# Nanobody mutations at the helix and strand of a YciI family protein

The target was a YciI family protein from Weeksellaceae, possibly a single domain of it. The binding site ran from a helical region, through a short loop, to a β-strand. The binder was a 119-residue nanobody. All structures and binding outcomes were predicted by computer, and none was measured.

Target sequence: MKYFIVNYTHPDEEGWKKFLQPHIDFLVDCVSKGYIYSSGPIMDSNVRSAMIIFSVESKAEAERLISEDPYTIHGQVGSCTIFEWTPLFGIMSNGTNEIPQELIS

Starting nanobody: QVQLVESGGGLVQAGGTLKLSCAASGSISSFLAMAWYRQAPGKQRELVASIYSGGTTKYADSVKGRFTISKDNAENTLYLRMNSLKPEDTAVYYCKAIRLVNQRVYDYWGQGTQVTVSS

Numbering is sequential along each chain rather than by an antibody scheme. Mutations were always in the nanobody, and each variant was compared with its parent, the best design up to that point.

At the start, nanobody Tyr37 and Lys96 hydrogen-bonded to the backbone of target Ile73, while Leu47 and Ile98 packed against that residue. CDR1 and CDR2 met target Ser67 and Glu68, and CDR3 formed backbone hydrogen bonds with the target strand.

## 1. Leu32→Phe

Leu32, in CDR1, rested against target Ser67. With phenylalanine in its place, predicted affinity was far lower. No reliable binding pose emerged, so the cause was uncertain, although the rigid ring may have fitted poorly in this parent.

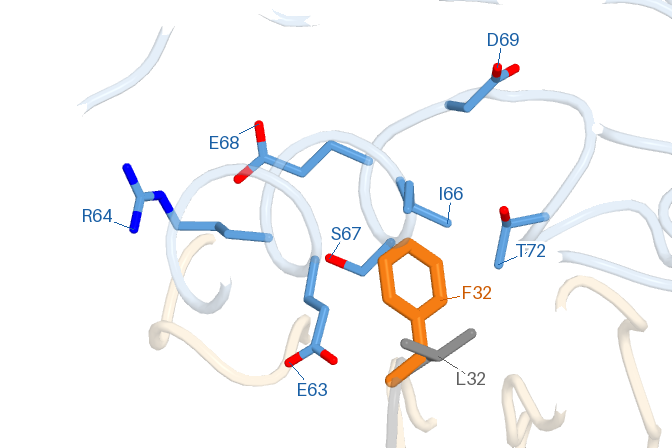
Leu32→Phe overlaid on the parent pose near target Glu63, Ser67 and Thr72, with the old side chain gray, the new one orange and target residues blue. Here and below, any dashes link polar atoms that lie close in one sampled model; some don't hold up in repeat predictions, and the text doesn't count them.

## 2. Gly54→Lys and Asp107→Trp

Gly54 of CDR2 only grazed target Arg64, as Asp107 of CDR3 did target Gly75. The pair brought a large predicted loss, and the binding mode became uncertain. Lysine may have been repelled by Arg64, but its effect could not be separated from that of the bulky tryptophan.

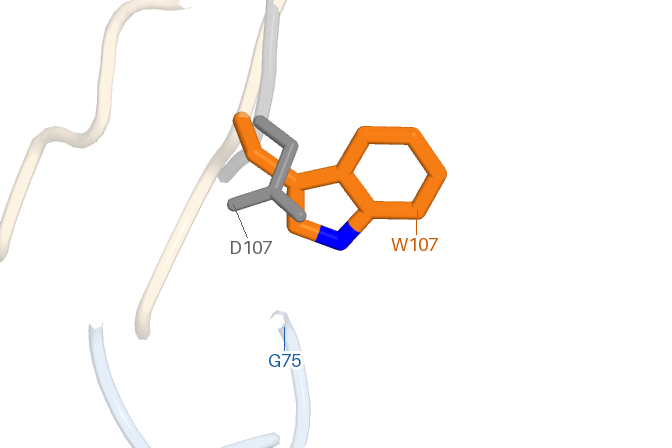
Asp107→Trp overlaid on the parent pose beside target Gly75.

## 3. Tyr52→Asp, Ile98→Leu and Asp107→Phe

Tyr52 of CDR2 lay against target Ser67 and Glu68, Ile98 of CDR3 covered Thr72 and Ile73, and Asp107 was marginal. This variant came out far behind in the prediction, with no dependable pose. One possible liability was exchanging an aromatic ring for a negative charge beside target Glu68.

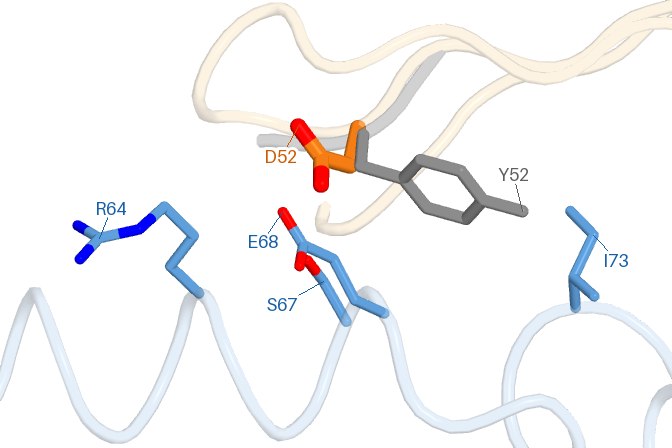
Tyr52→Asp overlaid on the parent pose near target Ser67, Glu68 and Ile73.

## 4. Tyr52→Thr, Gly54→Tyr and Lys96→Met

These mutations replaced the ring on target Ser67 and Glu68, the glycine near Arg64, and the CDR3 lysine bonded to the Ile73 backbone. They were expected to reduce affinity sharply, and the complex was poorly defined. Methionine cannot donate lysine's side-chain hydrogen bond, though either CDR2 mutation could also have contributed.

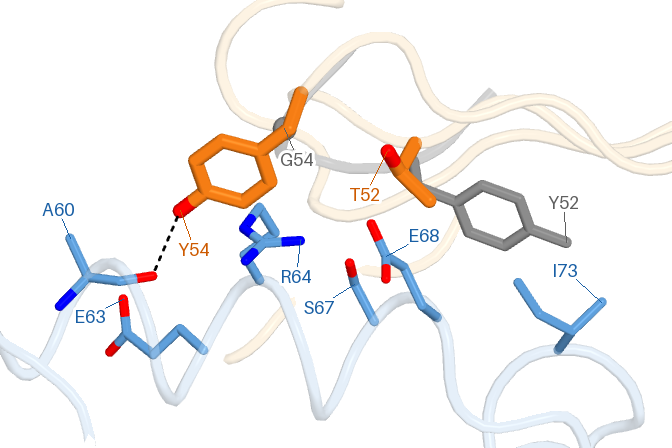
Tyr52→Thr and Gly54→Tyr near target Arg64, Ser67 and Glu68.

## 5. Ser50→Thr

Ser50, in CDR2, made only glancing contact with target Ile73. The threonine variant was inferior by the score. Thr50 packed against Ile73, but nanobody Thr56 lost its hydrogen bond to target Glu68. The added methyl group may have shifted CDR2, costing more than the new packing returned.

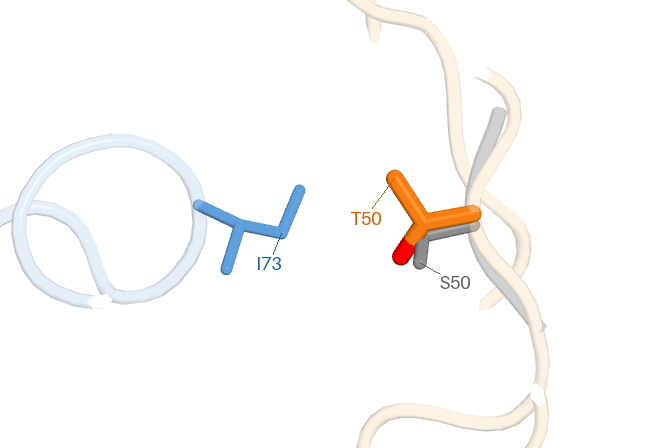
Ser50→Thr beside target Ile73.

## 6. Ala33→Gln, Gln103→Asn and Asp107→Leu

Ala33 of CDR1 lay at the edge of target Ile73, and Asp107 at the edge of Gly75. Gln103 of CDR3 paired its backbone with target Cys80 and packed on Thr81. Predicted affinity fell steeply, and no convincing pose remained. Glutamine may have crowded Ile73, but no mutation was tested separately.

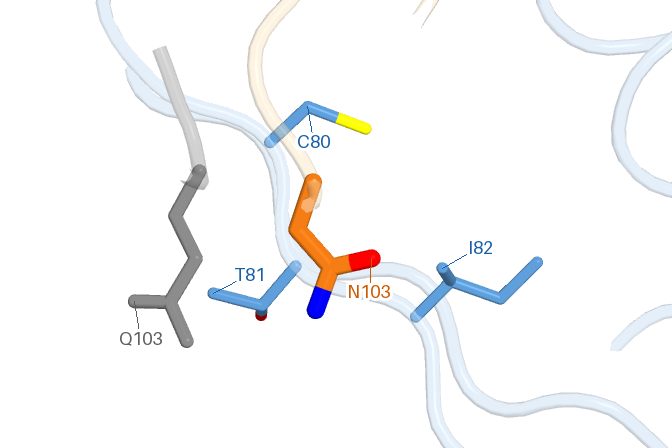
Gln103→Asn beside target Cys80, Thr81 and Ile82.

## 7. Tyr52→Phe, Ser53→Gly and Asp107→Glu

Tyr52 packed on target Ser67 and Glu68, Ser53 skimmed Glu63, Arg64 and Ser67, and Asp107 brushed Gly75. The result was a large predicted loss without a trustworthy pose. The parent's contacts did not explain so strong a response to such modest changes.

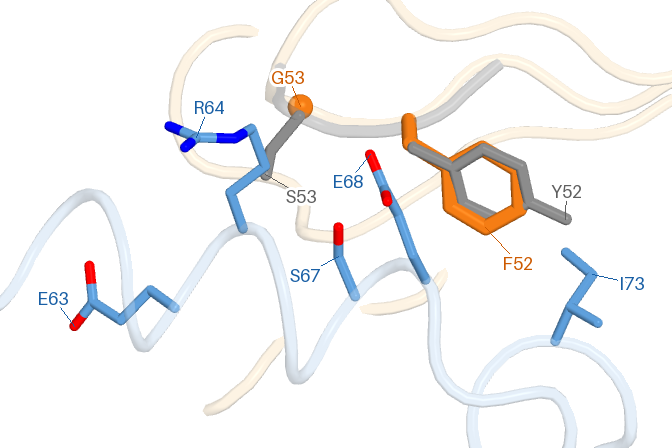
Tyr52→Phe and Ser53→Gly overlaid on the parent pose near target Glu63, Arg64, Ser67 and Glu68.

## 8. Tyr52→Leu and Val105→Ala

Tyr52 covered target Ser67 and Glu68, while Val105 of CDR3 packed on Val77 and paired its backbone with Gly78. The variant was far inferior by the score and could not be placed reliably. Both side chains became smaller, which may have weakened packing in separate parts of the site.

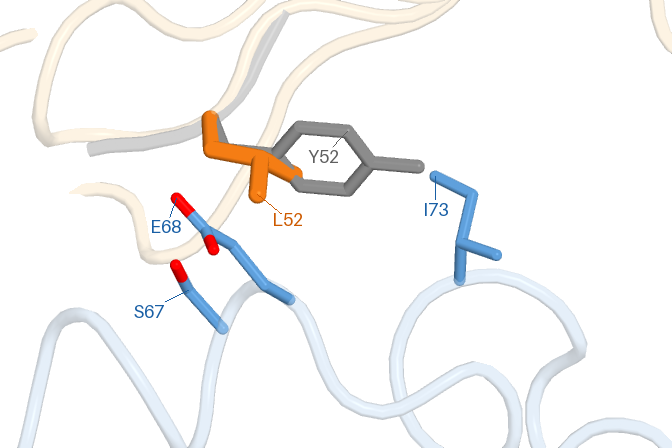
Tyr52→Leu overlaid on the parent pose near target Ser67, Glu68 and Ile73.

## 9. Ile98→Val, Leu100→Val and Val105→Ser

These CDR3 residues contacted the target at Thr72 and Ile73, at Cys80, and at Val77 and Gly78, respectively. Predicted affinity was much lower, and the pose was unresolved. Trimming nonpolar surface along the loop was a plausible cause, but no individual mutation could be blamed.

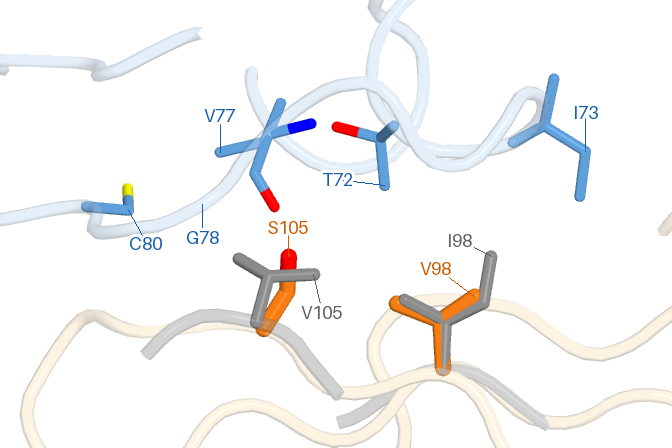
Val105→Ser and Ile98→Val overlaid on the parent pose near target Thr72, Ile73, Val77 and Gly78.

## 10. Gly54→Arg

Gly54 sat just within reach of target Arg64. Arginine alone was expected to reduce affinity greatly and gave no credible pose. Charge repulsion was possible. However, the lysine and tyrosine variants had also fared badly, albeit with other mutations, so this turn may have needed glycine's small size or backbone freedom.

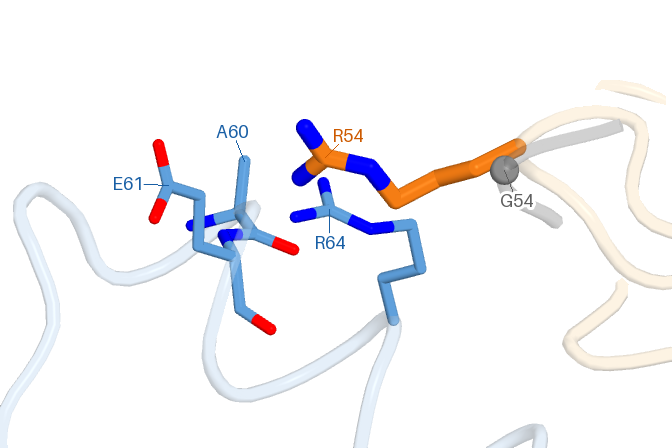
Gly54→Arg overlaid on the parent pose near target Ala60, Glu61 and Arg64.

## 11. Val105→Arg

Val105 met target Val77 and shared backbone hydrogen bonding with Gly78. The arginine variant finished far behind in the prediction, its placement uncertain. Valine favors strand geometry and offers a compact nonpolar surface, and a long, charged side chain probably served both roles poorly.

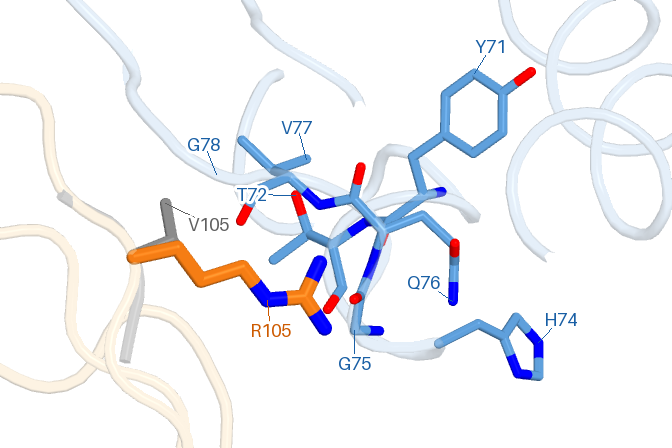
Val105→Arg overlaid on the parent pose near target Gly75, Val77 and Gly78.

## 12. Leu100→Ile and Gln103→Tyr

Leu100 packed on target Cys80, and Gln103 lay along Cys80 and Thr81. Mutating both produced a large predicted loss and no well-defined complex. The altered branching or the added ring may have disturbed the fit of CDR3 to the strand.

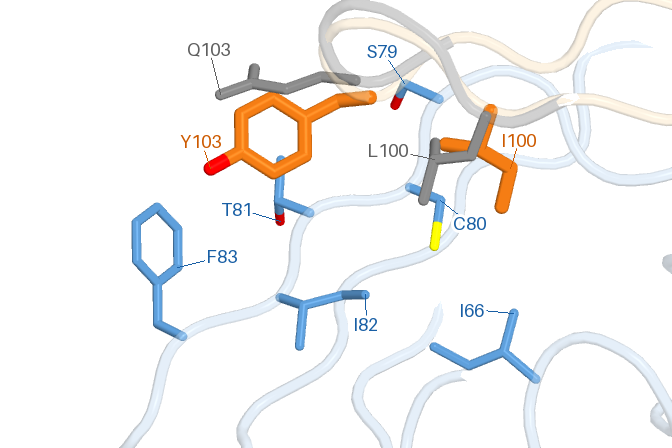
Gln103→Tyr and Leu100→Ile near target Cys80, Thr81 and Ile82.

## 13. Ser53→Leu

Ser53 of CDR2 had only faint contact with target Glu63, Arg64 and Ser67. With leucine, predicted affinity was far higher, and this variant became the parent. Leu53 packed against Glu63 and Arg64. Although charged at their tips, these residues have nonpolar stems, which leucine probably covered better than the short serine could.

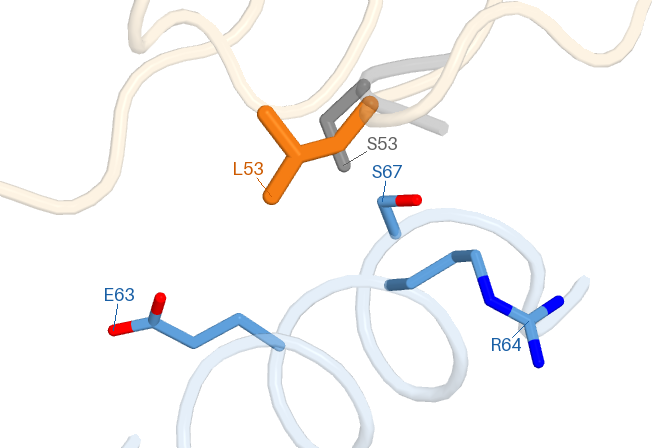
Ser53→Leu beside target Glu63, Arg64 and Ser67.

## 14. Leu53→Thr and Gln103→Met

Leu53 now lay on target Glu63 and Arg64, while Gln103 still met Cys80 and Thr81. Replacing both was expected to reduce affinity substantially, and no reliable pose was found. Threonine may have been too short to cover the helix, although methionine's contribution was unknown.

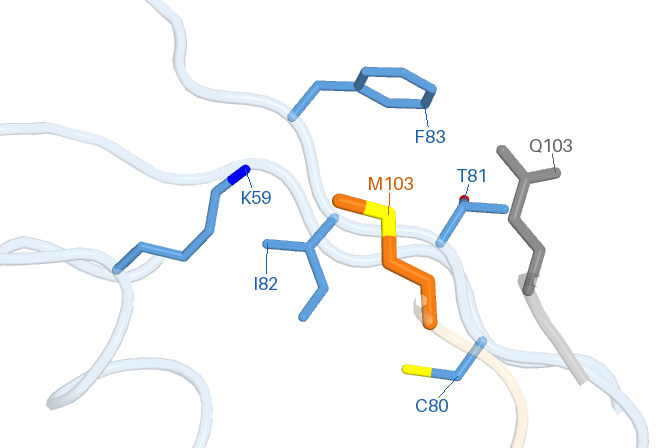
Gln103→Met near target Cys80, Thr81 and Ile82.

## 15. Leu32→Gly and Leu53→Gln

In this parent, Leu32 packed on target Ser67 and Thr72, and Leu53 on Glu63 and Arg64. The variant was markedly inferior by the score, with an ill-defined binding mode. Deleting one side chain and making the other polar probably stripped nonpolar cover from the helical region.

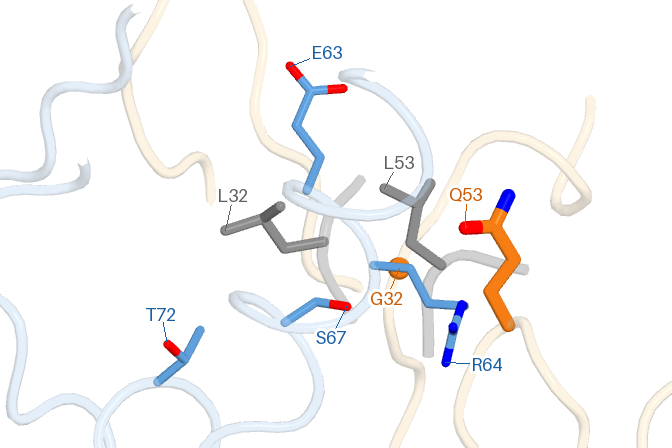
Leu53→Gln and Leu32→Gly near target Glu63, Arg64, Ser67 and Thr72.

## 16. Leu32→Ile, Leu53→Met and Val105→Ile

Leu32 contacted target Ser67 and Thr72, Leu53 contacted Glu63 and Arg64, and Val105 contacted Val77 and Gly78. The combination came out far behind in the prediction.

Met53 kept the helix packing. Ile32 retained Ser67, with a hydrogen bond from its backbone, but lost Thr72. Ile105 packed on Val77 and Cys80 but lacked the backbone bond to Gly78. Elsewhere, nanobody Leu47 gained contact with target His74, and Thr56 stopped packing on Glu68. The weakened strand pairing may have mattered, suggesting that nonpolar character alone was not enough.

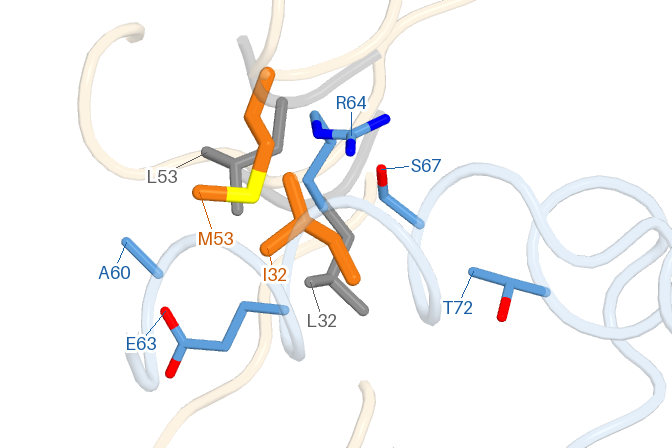
Leu53→Met and Leu32→Ile near target Glu63, Arg64, Ser67 and Thr72.

## 17. Leu100→Trp and Gln103→Asp

Leu100 packed only on target Cys80, while Gln103 paired with the Cys80 backbone and touched Thr81. Together the mutations gave a predicted gain, and both were carried forward.

Trp100 spanned target Glu63, Ile66, Cys80 and Ile82 and hydrogen-bonded to the Cys80 backbone. Asp103 preserved the contacts of glutamine. The indole ring, broad and able to donate a hydrogen bond, seemed well suited to bridging helix and strand, although its effect was not isolated.

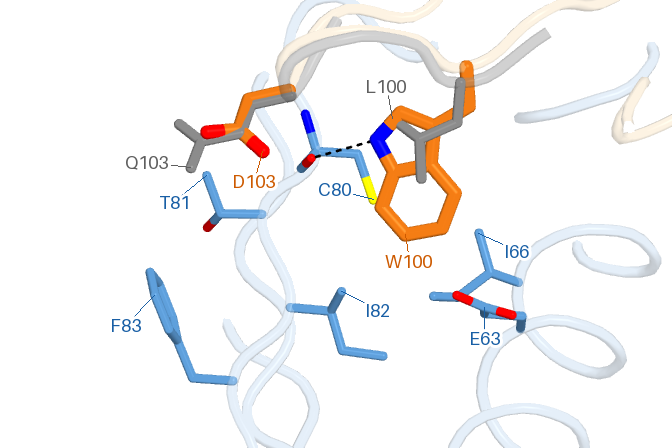
Gln103→Asp and Leu100→Trp near target Glu63, Ile66, Cys80, Thr81 and Ile82.

## 18. Leu32→Trp, Ile98→Val and Arg99→Thr

Leu32 packed on target Ser67 and Thr72, with its backbone bonded to Ser67. Ile98 covered Thr72 and Ile73, and Arg99 of CDR3 had no consistent target contact. This set was expected to enhance affinity and became the new parent.

Trp32 hydrogen-bonded to target Glu63 and packed on Glu63, Ile66, Ser67, Thr72 and Cys80. Val98 retained only Ile73, and Thr99 stayed out of contact. Nanobody Tyr52 gained packing on Ile73, while Trp100 lost Ile66 and the backbones at 32 and 53 no longer bonded to Ser67.

The smaller valine may have made room for tryptophan, whose ring can donate a hydrogen bond that the earlier Phe32 could not. Credit nevertheless belonged to the whole combination.

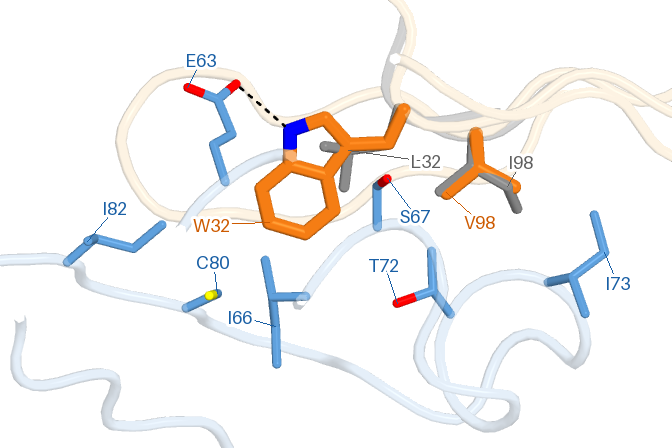
Leu32→Trp and Ile98→Val near target Glu63, Ile66, Ser67, Thr72, Ile73 and Cys80.

## 19. Leu53→Ser

Leu53 packed on target Glu63 in this parent. Restoring the original serine lowered predicted affinity. Ser53 hydrogen-bonded to target Ser67, but the leucine packing disappeared, and nanobody Trp32 stopped packing on Glu63 and Thr72. Leucine therefore appeared both to cover the helix and to support the neighboring tryptophan.

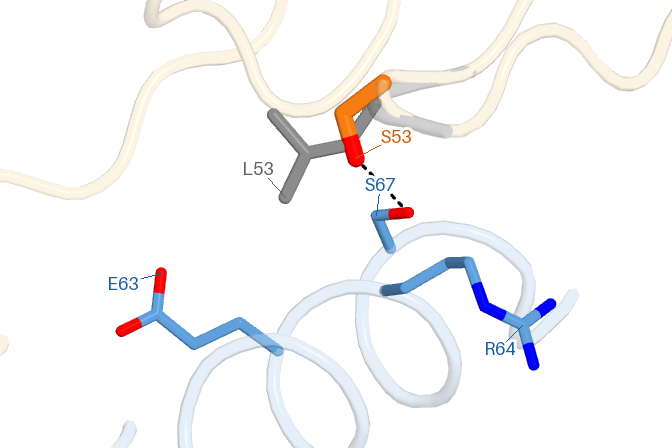
Leu53→Ser beside target Glu63, Arg64 and Ser67.

## Final design and preferences of the site

Variant 18 was the best design, with a confidently modelled interface and much higher predicted affinity than the start. It carried Leu32→Trp, Ser53→Leu, Ile98→Val, Arg99→Thr, Leu100→Trp and Gln103→Asp.

Final nanobody: QVQLVESGGGLVQAGGTLKLSCAASGSISSFWAMAWYRQAPGKQRELVASIYLGGTTKYADSVKGRFTISKDNAENTLYLRMNSLKPEDTAVYYCKAVTWVNDRVYDYWGQGTQVTVSS

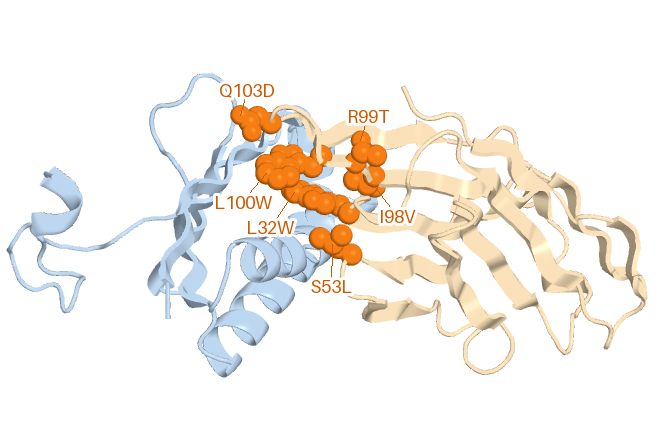
The final complex, with the target pale blue, the nanobody pale orange and side chains that differ from the start as orange spheres.

The predictions favored broad coverage of the surface between the target's helix and strand. Tryptophans at nanobody positions 32 and 100 supplied it, hydrogen-bonding to target Glu63 and the Cys80 backbone, respectively, though each arrived with other mutations. Leucine at 53, against Glu63, had the clearest individual support.

The favored designs also kept target Ile73 enclosed. In the final complex, nanobody Ala35, Leu47, Ser50, Tyr52 and Val98 packed around it, while Tyr37 and Lys96 bonded to its backbone. Nanobody Tyr52 and Thr56 held target Glu68. Along the strand, nanobody Asp103 and Val105 paired their backbones with Cys80 and Gly78, Arg104 packed on Ser79, and the compact Val105 side chain met Val77.

The predictions disfavored, as single mutations, arginine at 54 or 105, threonine at 50, serine at 53, and phenylalanine at 32 in the starting design. Every variant replacing Tyr52 or Asp107 also fared badly, but always alongside other mutations, so the case for keeping those residues was less direct.